# Side-chain requirements of a nanobody against an Acinetobacter cytoskeletal protein

A lone histidine marks the binding site on the polymer-forming cytoskeletal protein of Acinetobacter. It lies near the start of the chain, just beyond a short strand rich in leucine and isoleucine and just before a loop of mixed charge.

The target sequence, possibly one domain of the protein, is: MLNIENNLIIHEKIDQDVTILKGGFLTLHGQITRNLYIQAGGTAVIHGMVVENLYIDPQGTAIVNGMVCKDVLNKGSFSATGMVCGNVINLSKD

The starting binder, a 126-residue nanobody, is: EVQLVESGGGLVQPGGSLRLSCAASGRLSNIQFMAWFRQAPGQEREFVAGIFLKDGSKLYADSVRGRFTNSRDNSKNTLYLQMNSLRAEDTAVYYCAALEFSEDVDIGKYDFYPYWGQGTLVTVSS

Computed backbone of the complex, before any changes:
Amino acid sequence: MLNIENNLIIHEKIDQDVTILKGGFLTLHGQITRNLYIQAGGTAVIHGMVVENLYIDPQGTAIVNGMVCKDVLNKGSFSATGMVCGNVINLSKD
Amino acid sequence: EVQLVESGGGLVQPGGSLRLSCAASGRLSNIQFMAWFRQAPGQEREFVAGIFLKDGSKLYADSVRGRFTNSRDNSKNTLYLQMNSLRAEDTAVYYCAALEFSEDVDIGKYDFYPYWGQGTLVTVSS
Repeated sequence: MLNIENNLIIHEKIDQDVTILKGGFLTLHGQITRNLYIQAGGTAVIHGMVVENLYIDPQGTAIVNGMVCKDVLNKGSFSATGMVCGNVINLSKD
Repeated sequence: EVQLVESGGGLVQPGGSLRLSCAASGRLSNIQFMAWFRQAPGQEREFVAGIFLKDGSKLYADSVRGRFTNSRDNSKNTLYLQMNSLRAEDTAVYYCAALEFSEDVDIGKYDFYPYWGQGTLVTVSS
């Protein structure tokens, strides 16, 4: 599990689950070969790929311009100009 | 001040193995990521492998994934690069580098790294 709490740009392949903590901001051009988790106050901008699921906690933010190969489970803020191959499941109130 | 000293370079045949070491000393408390870069003649330094010091998570350039293994000995502040299945195109000067996360950084770009070792030459030739 890679925990990100800083502002990072990554073009490489990440062969593990990734969690964005409060204050973290990931700009991903490479791949996460597993799941991506976004905690409250975390942000991810995905130009590359998340091979499995994307999980967004309340107050977490994700923008997918690339691809999520499975599902998005959104309890926070989610937008996409790219592709979600599975389902987008919105669990936040309103 | 941060000091990085590489060792372990040498001449090796294609298909062989070599292990590089990078001993880190000085004020390491603000270092969050350490990396290996390499530079072939006429080229810029390119990212090879890196490790997040907090949780030990590792990253690799696509050209070395599956062949190189990055590791760290926390007790000695030493970074290792185990290089297996070496090819002629792996010939380069290999540098150890260290990074502080003080603003937005691209961990794959050498321009963001303030601390560097002297380099150790790896030659892969029959």

All structures and effects on binding described here are computed, and none has been tested by experiment. Numbering is sequential along each chain and follows no antibody scheme.

In the starting model, the binder's CDR3 pairs backbone to backbone with the target strand at N7 and I9, next to the histidine, H11. CDR2 covers target L2, L8 and I14, while framework residues F47 and R65 meet target E12, K13 and D15. Each mutant is made from the running best, initially the starting design, and compared with it. All substitutions are in the binder.

## 1. S57Y+F101Y

S57 in CDR2 rests on target L2 and hydrogen-bonds to Q16, while F101 in CDR3 packs against target N6 and L8. With tyrosine at both positions, predicted binding is much weaker.

Y57 spreads over target L2, I14, D15 and Q16 and bonds to the D15 backbone, but binder L59 loses I14. Y101 only grazes target E5 and N6, leaving L8 to binder Q32. The added bulk may displace useful hydrophobic contacts, though neither tyrosine can be singled out.

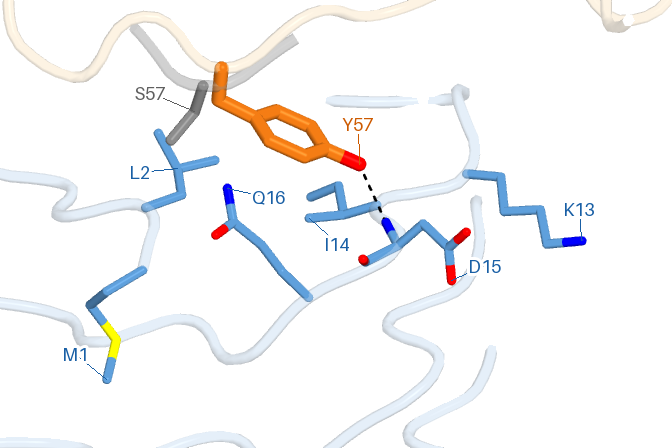
S57Y is shown near target L2, I14, D15 and Q16, with the old side chain gray, the new one orange and target residues blue. Only one of the repeated predictions is pictured each time, with dashes for its possible hydrogen bonds; the text follows the consensus of the predictions, so the two can differ.

## 2. S57N+L59W

This mutant alters S57 together with L59, the CDR2 leucine that lies against target I14. The pair is predicted to be strongly deleterious.

The binder docks elsewhere, with N57 at target L73 and K75, and W59 against L73, N74, K75, I89 and L91. Tryptophan may be too large for the original site.

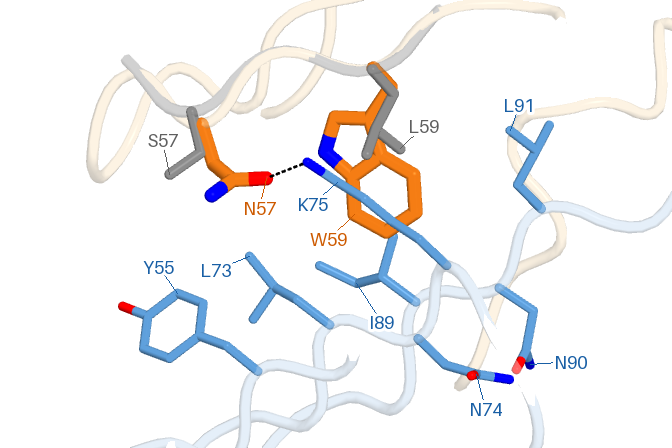
L59W and S57N are shown with target L73, N74, K75, I89 and L91, the old binder superposed on the new pose.

## 3. D55R+D104N

D55 in CDR2 touches target L2 and hydrogen-bonds to the N3 backbone; D104 in CDR3 hydrogen-bonds to target N7. Replacing both makes the modelled interaction far weaker.

No reliable binding mode emerges. Arginine cannot accept a hydrogen bond as aspartate does, which may matter, but the two substitutions are not separable.

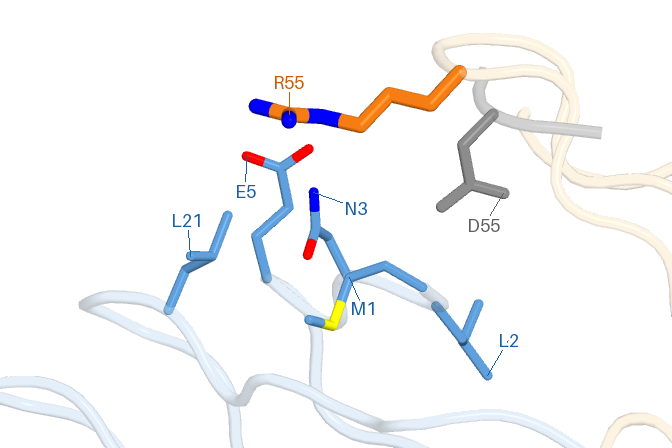
D55R is shown near target M1, L2, N3 and E5.

## 4. F52I+D106N

F52 in CDR2 spans target L2 and L8, and D106 in CDR3 leans on target I9 while hydrogen-bonding to H11. Predicted binding is greatly reduced.

The model cannot place this binder with confidence. Isoleucine may be too small to bridge the leucines, and asparagine removes the charge beside the histidine.

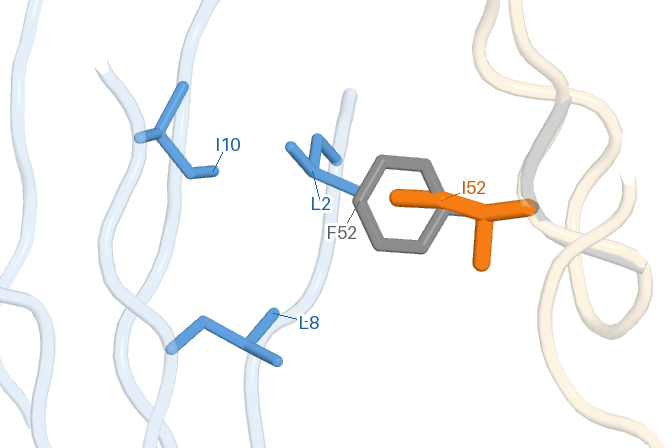
F52I is overlaid on the earlier pose, with target L2, L8 and I10.

## 5. V105L+I107Y

These CDR3 residues make the strand pairing. The V105 backbone bonds to target N7 and I9, and that of I107 to I9, with the I107 side chain against target I10. The substitutions leave predicted binding much weaker.

The pose is again uncertain. Valine and isoleucine are β-branched and favor extended strands, so their larger replacements may disturb both backbone shape and packing.

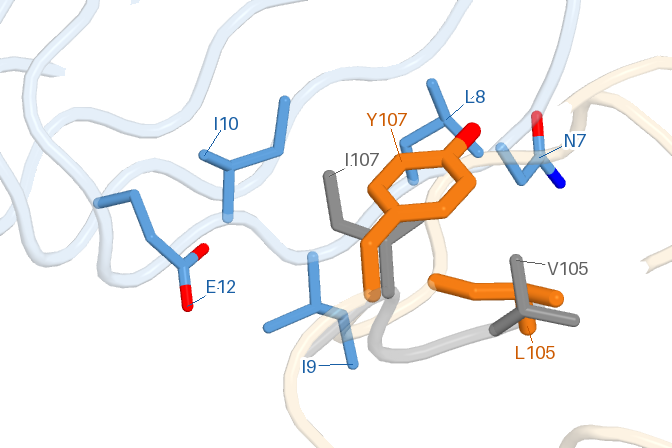
I107Y and V105L are overlaid on the earlier pose, with target N7, L8, I9, I10 and E12.

## 6. D104E

D104, the hydrogen-bond partner of target N7, is lengthened by one methylene and keeps its charge. Predicted binding is improved, and this mutant becomes the running best.

E104 packs against target N7 and I9 in place of the hydrogen bond. The longer chain probably gains by covering the hydrophobic isoleucine.

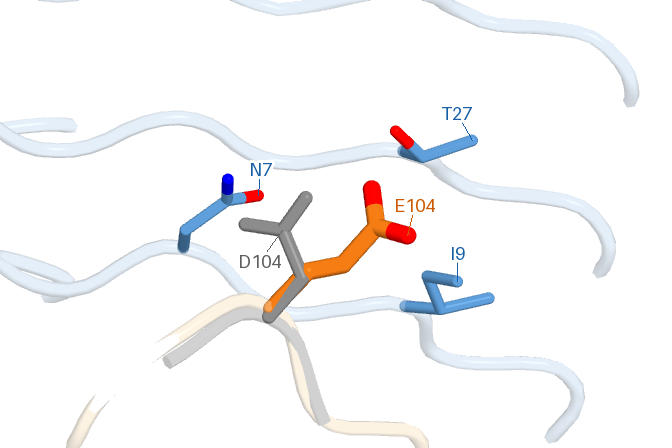
D104E is shown with target N7, I9 and T27.

## 7. L59H+E104D

L59, on target I14, becomes histidine, and E104, on target N7 and I9, reverts to aspartate. The modelled interaction gets much weaker.

No dependable pose is found. Because the starting design docks with D104 and differs from this mutant only by L59H, the histidine is implicated. Its polar ring probably suits I14 poorly.

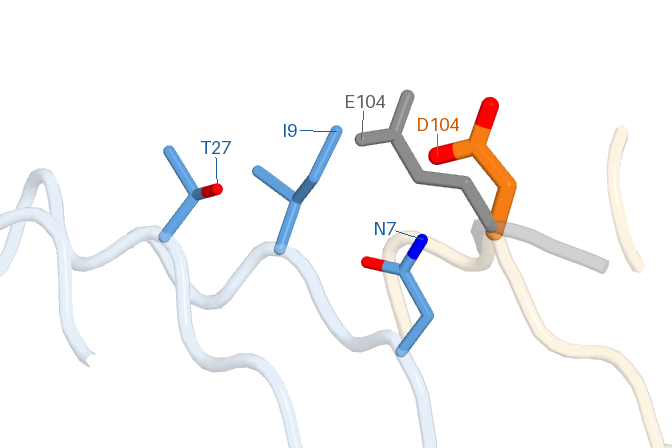
E104D is overlaid on the earlier pose, with target N7, I9 and T27.

## 8. D106E

D106, which contacts target I9 and H11, is exchanged for the longer acid. The substitution is predicted to be essentially neutral and is not carried forward.

E106 preserves the I9 contact and the hydrogen bond to H11, and also packs against the histidine. Either length of acid apparently fits here.

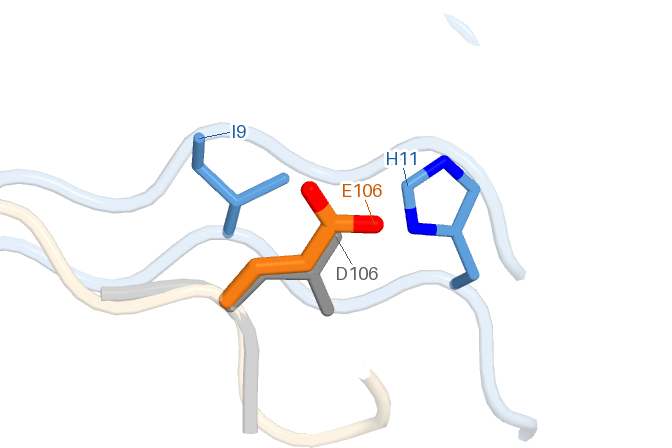
D106E is shown with target I9 and H11.

## 9. F33Y+K54N

F33 in CDR1 has no persistent contact with the target, whereas K54 in CDR2 forms a salt bridge with target E5. Predicted binding is weaker.

Y33 likewise makes no lasting contact. N54 only brushes target N3 and E5, although binder D55 gains a hydrogen bond to N3. Removing the positive charge near E5 may contribute, but an indirect effect of Y33 is also possible.

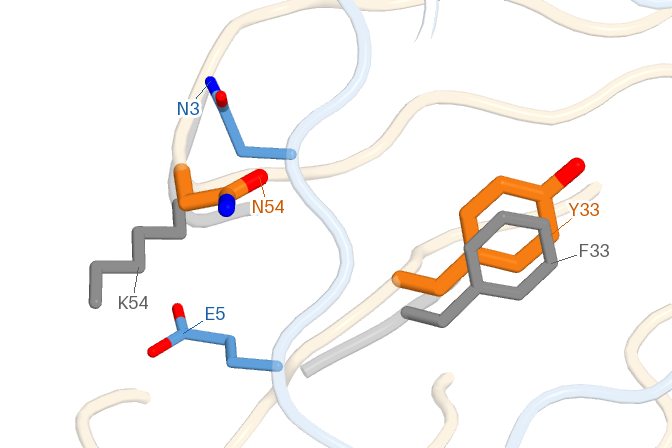
K54N and F33Y are shown with target N3 and E5.

## 10. D55N+E104S

D55 bonds to the target N3 backbone, and E104 covers target N7 and I9. Making both neutral is predicted to be highly deleterious.

N55 hardly reaches target M1, L2 and N3, S104 makes only glancing contact with N7 and I9, and binder S57 loses its bond to target Q16. Both loops seem to loosen, with serine probably too short to cover I9.

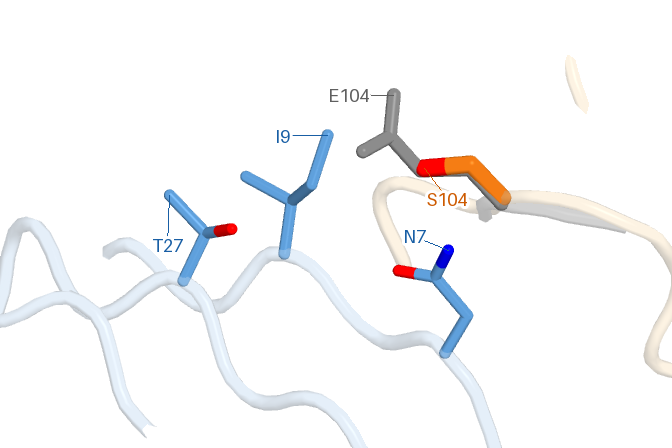
E104S is shown with target N7, I9 and T27.

## 11. L59E+F101D

Acids replace L59, which rests on target I14, and F101, which rests on target N6 and L8. Predicted binding is sharply reduced.

The complex has no well-defined pose. Burying carboxylates against hydrophobic residues is costly, and nearby target E12 and E5 may add repulsion.

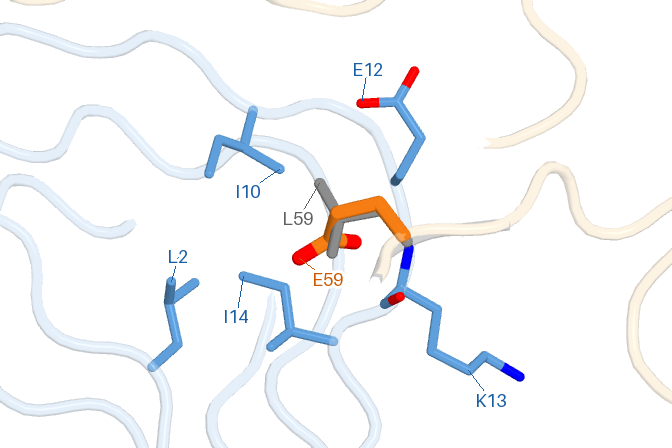
L59E is overlaid on the earlier pose, with target L2, I10, E12, K13 and I14.

## 12. V105T+G108F

V105 pairs with the backbone of target N7 and I9, while G108, also in CDR3, lies at the edge of contact with target E12. The modelled interaction becomes far weaker.

T105 keeps the pairing, and F108 packs on target I10 and E12. However, binder F47 loses E12, F52 loses L8, and the D55 bond to N3 shifts off the backbone. Binder D62 gains a salt bridge to target K13, but D106 approaches the like-charged E12. The new ring may wedge the interface out of position, although T105 could share responsibility.

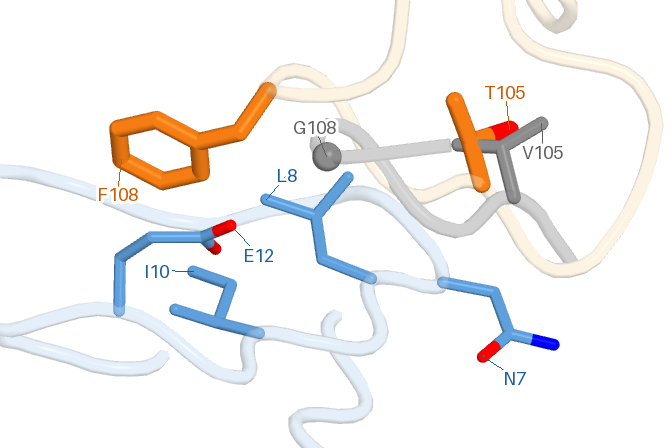
V105T and G108F are shown with target N7, L8, I10 and E12.

## 13. D106N

D106, the partner of target I9 and H11, becomes an amide of nearly the same shape. Predicted binding is much weaker.

The pose shifts, and N106 instead contacts target D15 and bonds to its backbone. Since glutamate is tolerated and asparagine is not, the carboxylate probably helps hold CDR3 in register at H11. This substitution could alone account for the loss in mutant 4, leaving the effect of F52I unresolved.

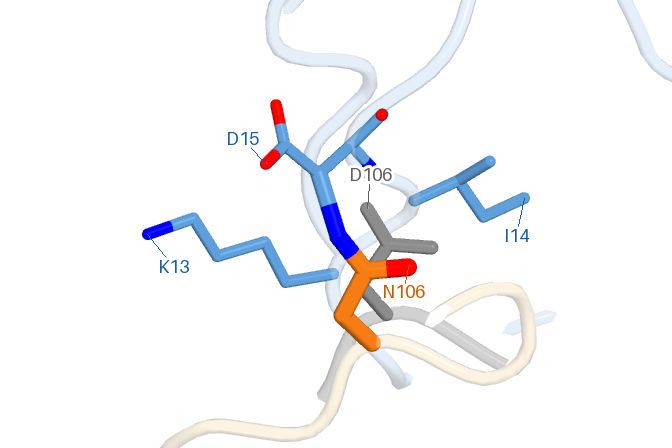
D106N is shown with target K13, I14 and D15, the old binder superposed on the new pose.

## 14. D55E+E103G

D55 bonds to the target N3 backbone, and E103 in CDR3 makes only marginal contact with target N7. The pair is predicted to be beneficial and joins E104 in the running best.

E55 packs against target L2 and N3, while G103 remains peripheral. The gain could reflect the longer reach at position 55, or the added flexibility and lost charge at 103.

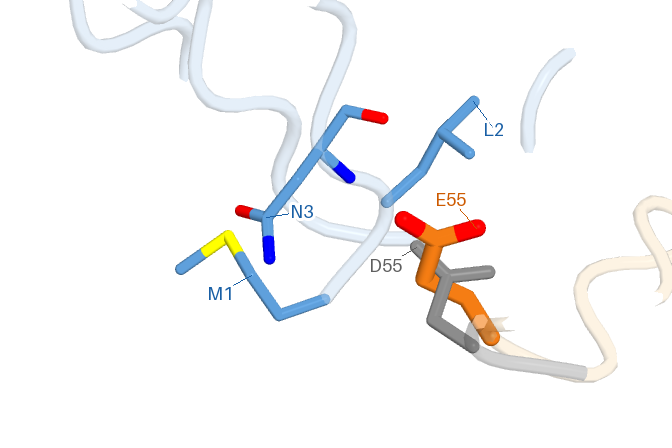
D55E is shown with target M1, L2 and N3.

## 15. S57V+K109R

S57 touches target L2 and hydrogen-bonds to Q16; K109 in CDR3 has no stable target contact. The modelled interaction gets stronger, and both substitutions enter the running best.

V57 packs against target L2 and Q16, and R109 makes no steady contact either. Binder E55 gains a bond to the N3 backbone, while K54 loses its salt bridge to E5, which therefore seems dispensable. A compact hydrophobic group beside L2 is a plausible benefit, though R109 may act indirectly.

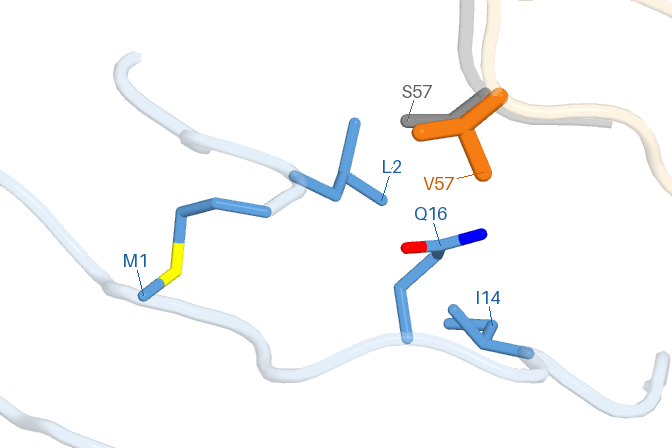
S57V is shown with target M1, L2, I14 and Q16.

## 16. E55L+L59M

E55 lies on target L2 and bonds to the N3 backbone, and L59 now contacts both target E12 and I14. With these replaced, predicted binding is greatly reduced.

L55 packs against L2 and N3 but cannot supply the hydrogen bond, and M59 retains only E12. The K54 salt bridge to target E5 returns, apparently without making up for these losses.

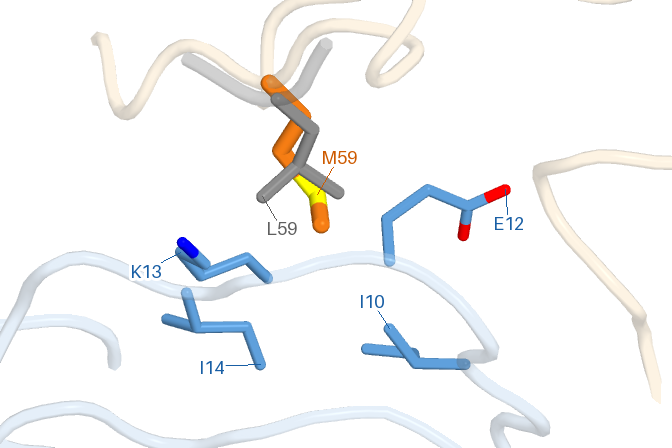
L59M is shown with target I10, E12, K13 and I14.

## 17. F101M+G103R

F101 covers target N6 and L8, whereas G103 scarcely meets target N7. This combination is predicted to be deleterious.

M101 lies against target E5 and N6, away from L8. The R103 backbone bonds to N7, and binder Q32 and S102 bond to N6, but E104 loses I9 and D106 loses its bond to H11. CDR3 seems to trade established contacts for less useful ones.

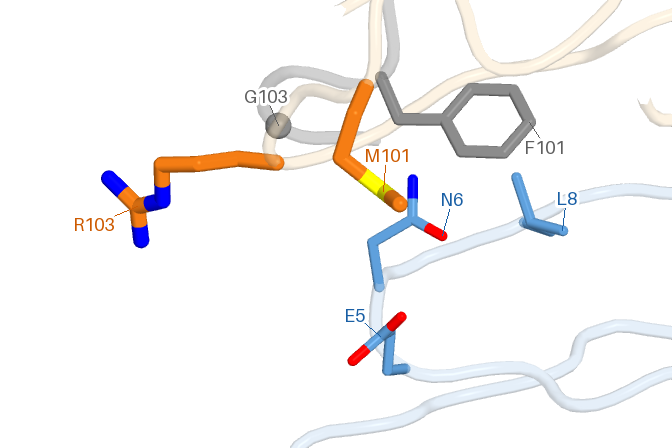
F101M and G103R are shown with target E5, N6 and L8.

## 18. E55A+L59N

Alanine replaces E55, the partner of target L2 and N3, and asparagine replaces L59 over target E12 and I14. Predicted binding is far weaker.

A55 only skims target M1 and L2. N59 bonds to the target K13 backbone but gives up the leucine's packing. The new polar contact seems a poor exchange for what the two positions lose.

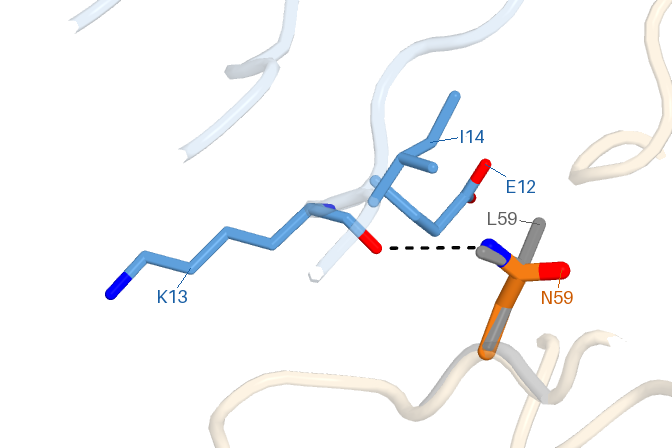
L59N is shown with target E12, K13 and I14.

## What the target wants from a binder

The best design overall is mutant 15, carrying D55E+S57V+E103G+D104E+K109R. Its interface is modelled with confidence, and predicted binding is much stronger than at the start.

Its sequence is: EVQLVESGGGLVQPGGSLRLSCAASGRLSNIQFMAWFRQAPGQEREFVAGIFLKEGVKLYADSVRGRFTNSRDNSKNTLYLQMNSLRAEDTAVYYCAALEFSGEVDIGRYDFYPYWGQGTLVTVSS

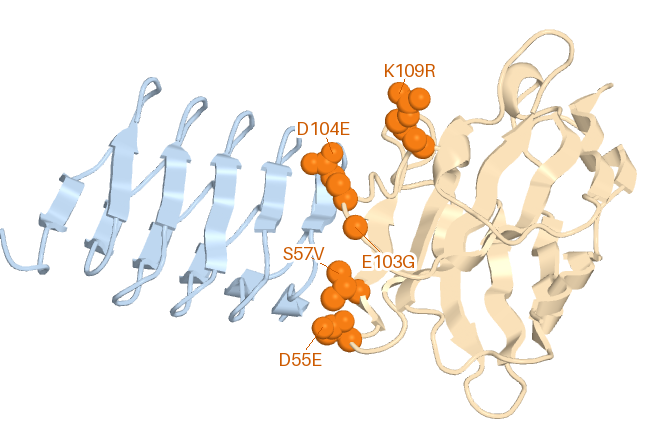
The final complex is shown with the target pale blue, the binder pale orange and side chains that differ from the start as orange spheres.

The predictions favor a CDR3 that pairs with the target strand at N7 and I9 through the β-branched V105 and I107. Single substitutions give the clearest side-chain requirements: glutamate is preferred to aspartate at binder position 104, where it reaches target I9, and position 106 needs an acid of either length facing H11.

Around this strand, the models favor close hydrophobic packing, with binder F52 on target L2 and L8, F101 on N6 and L8, a small valine at 57 beside L2, and L59 on I14. Position 55 appears best served by an acid able to bond to the N3 backbone. These preferences rest mainly on paired substitutions and are less certain. Framework F47 and R65 contact the charged loop from E12 to D15 but are never varied.

The predictions argue against removing the charge at 106, replacing L59, putting polar groups on the hydrophobic contacts, or crowding positions 57, 107 and 108 with aromatic rings. New contacts generally appear not to pay when they displace those on target L8, I9, H11 or I14.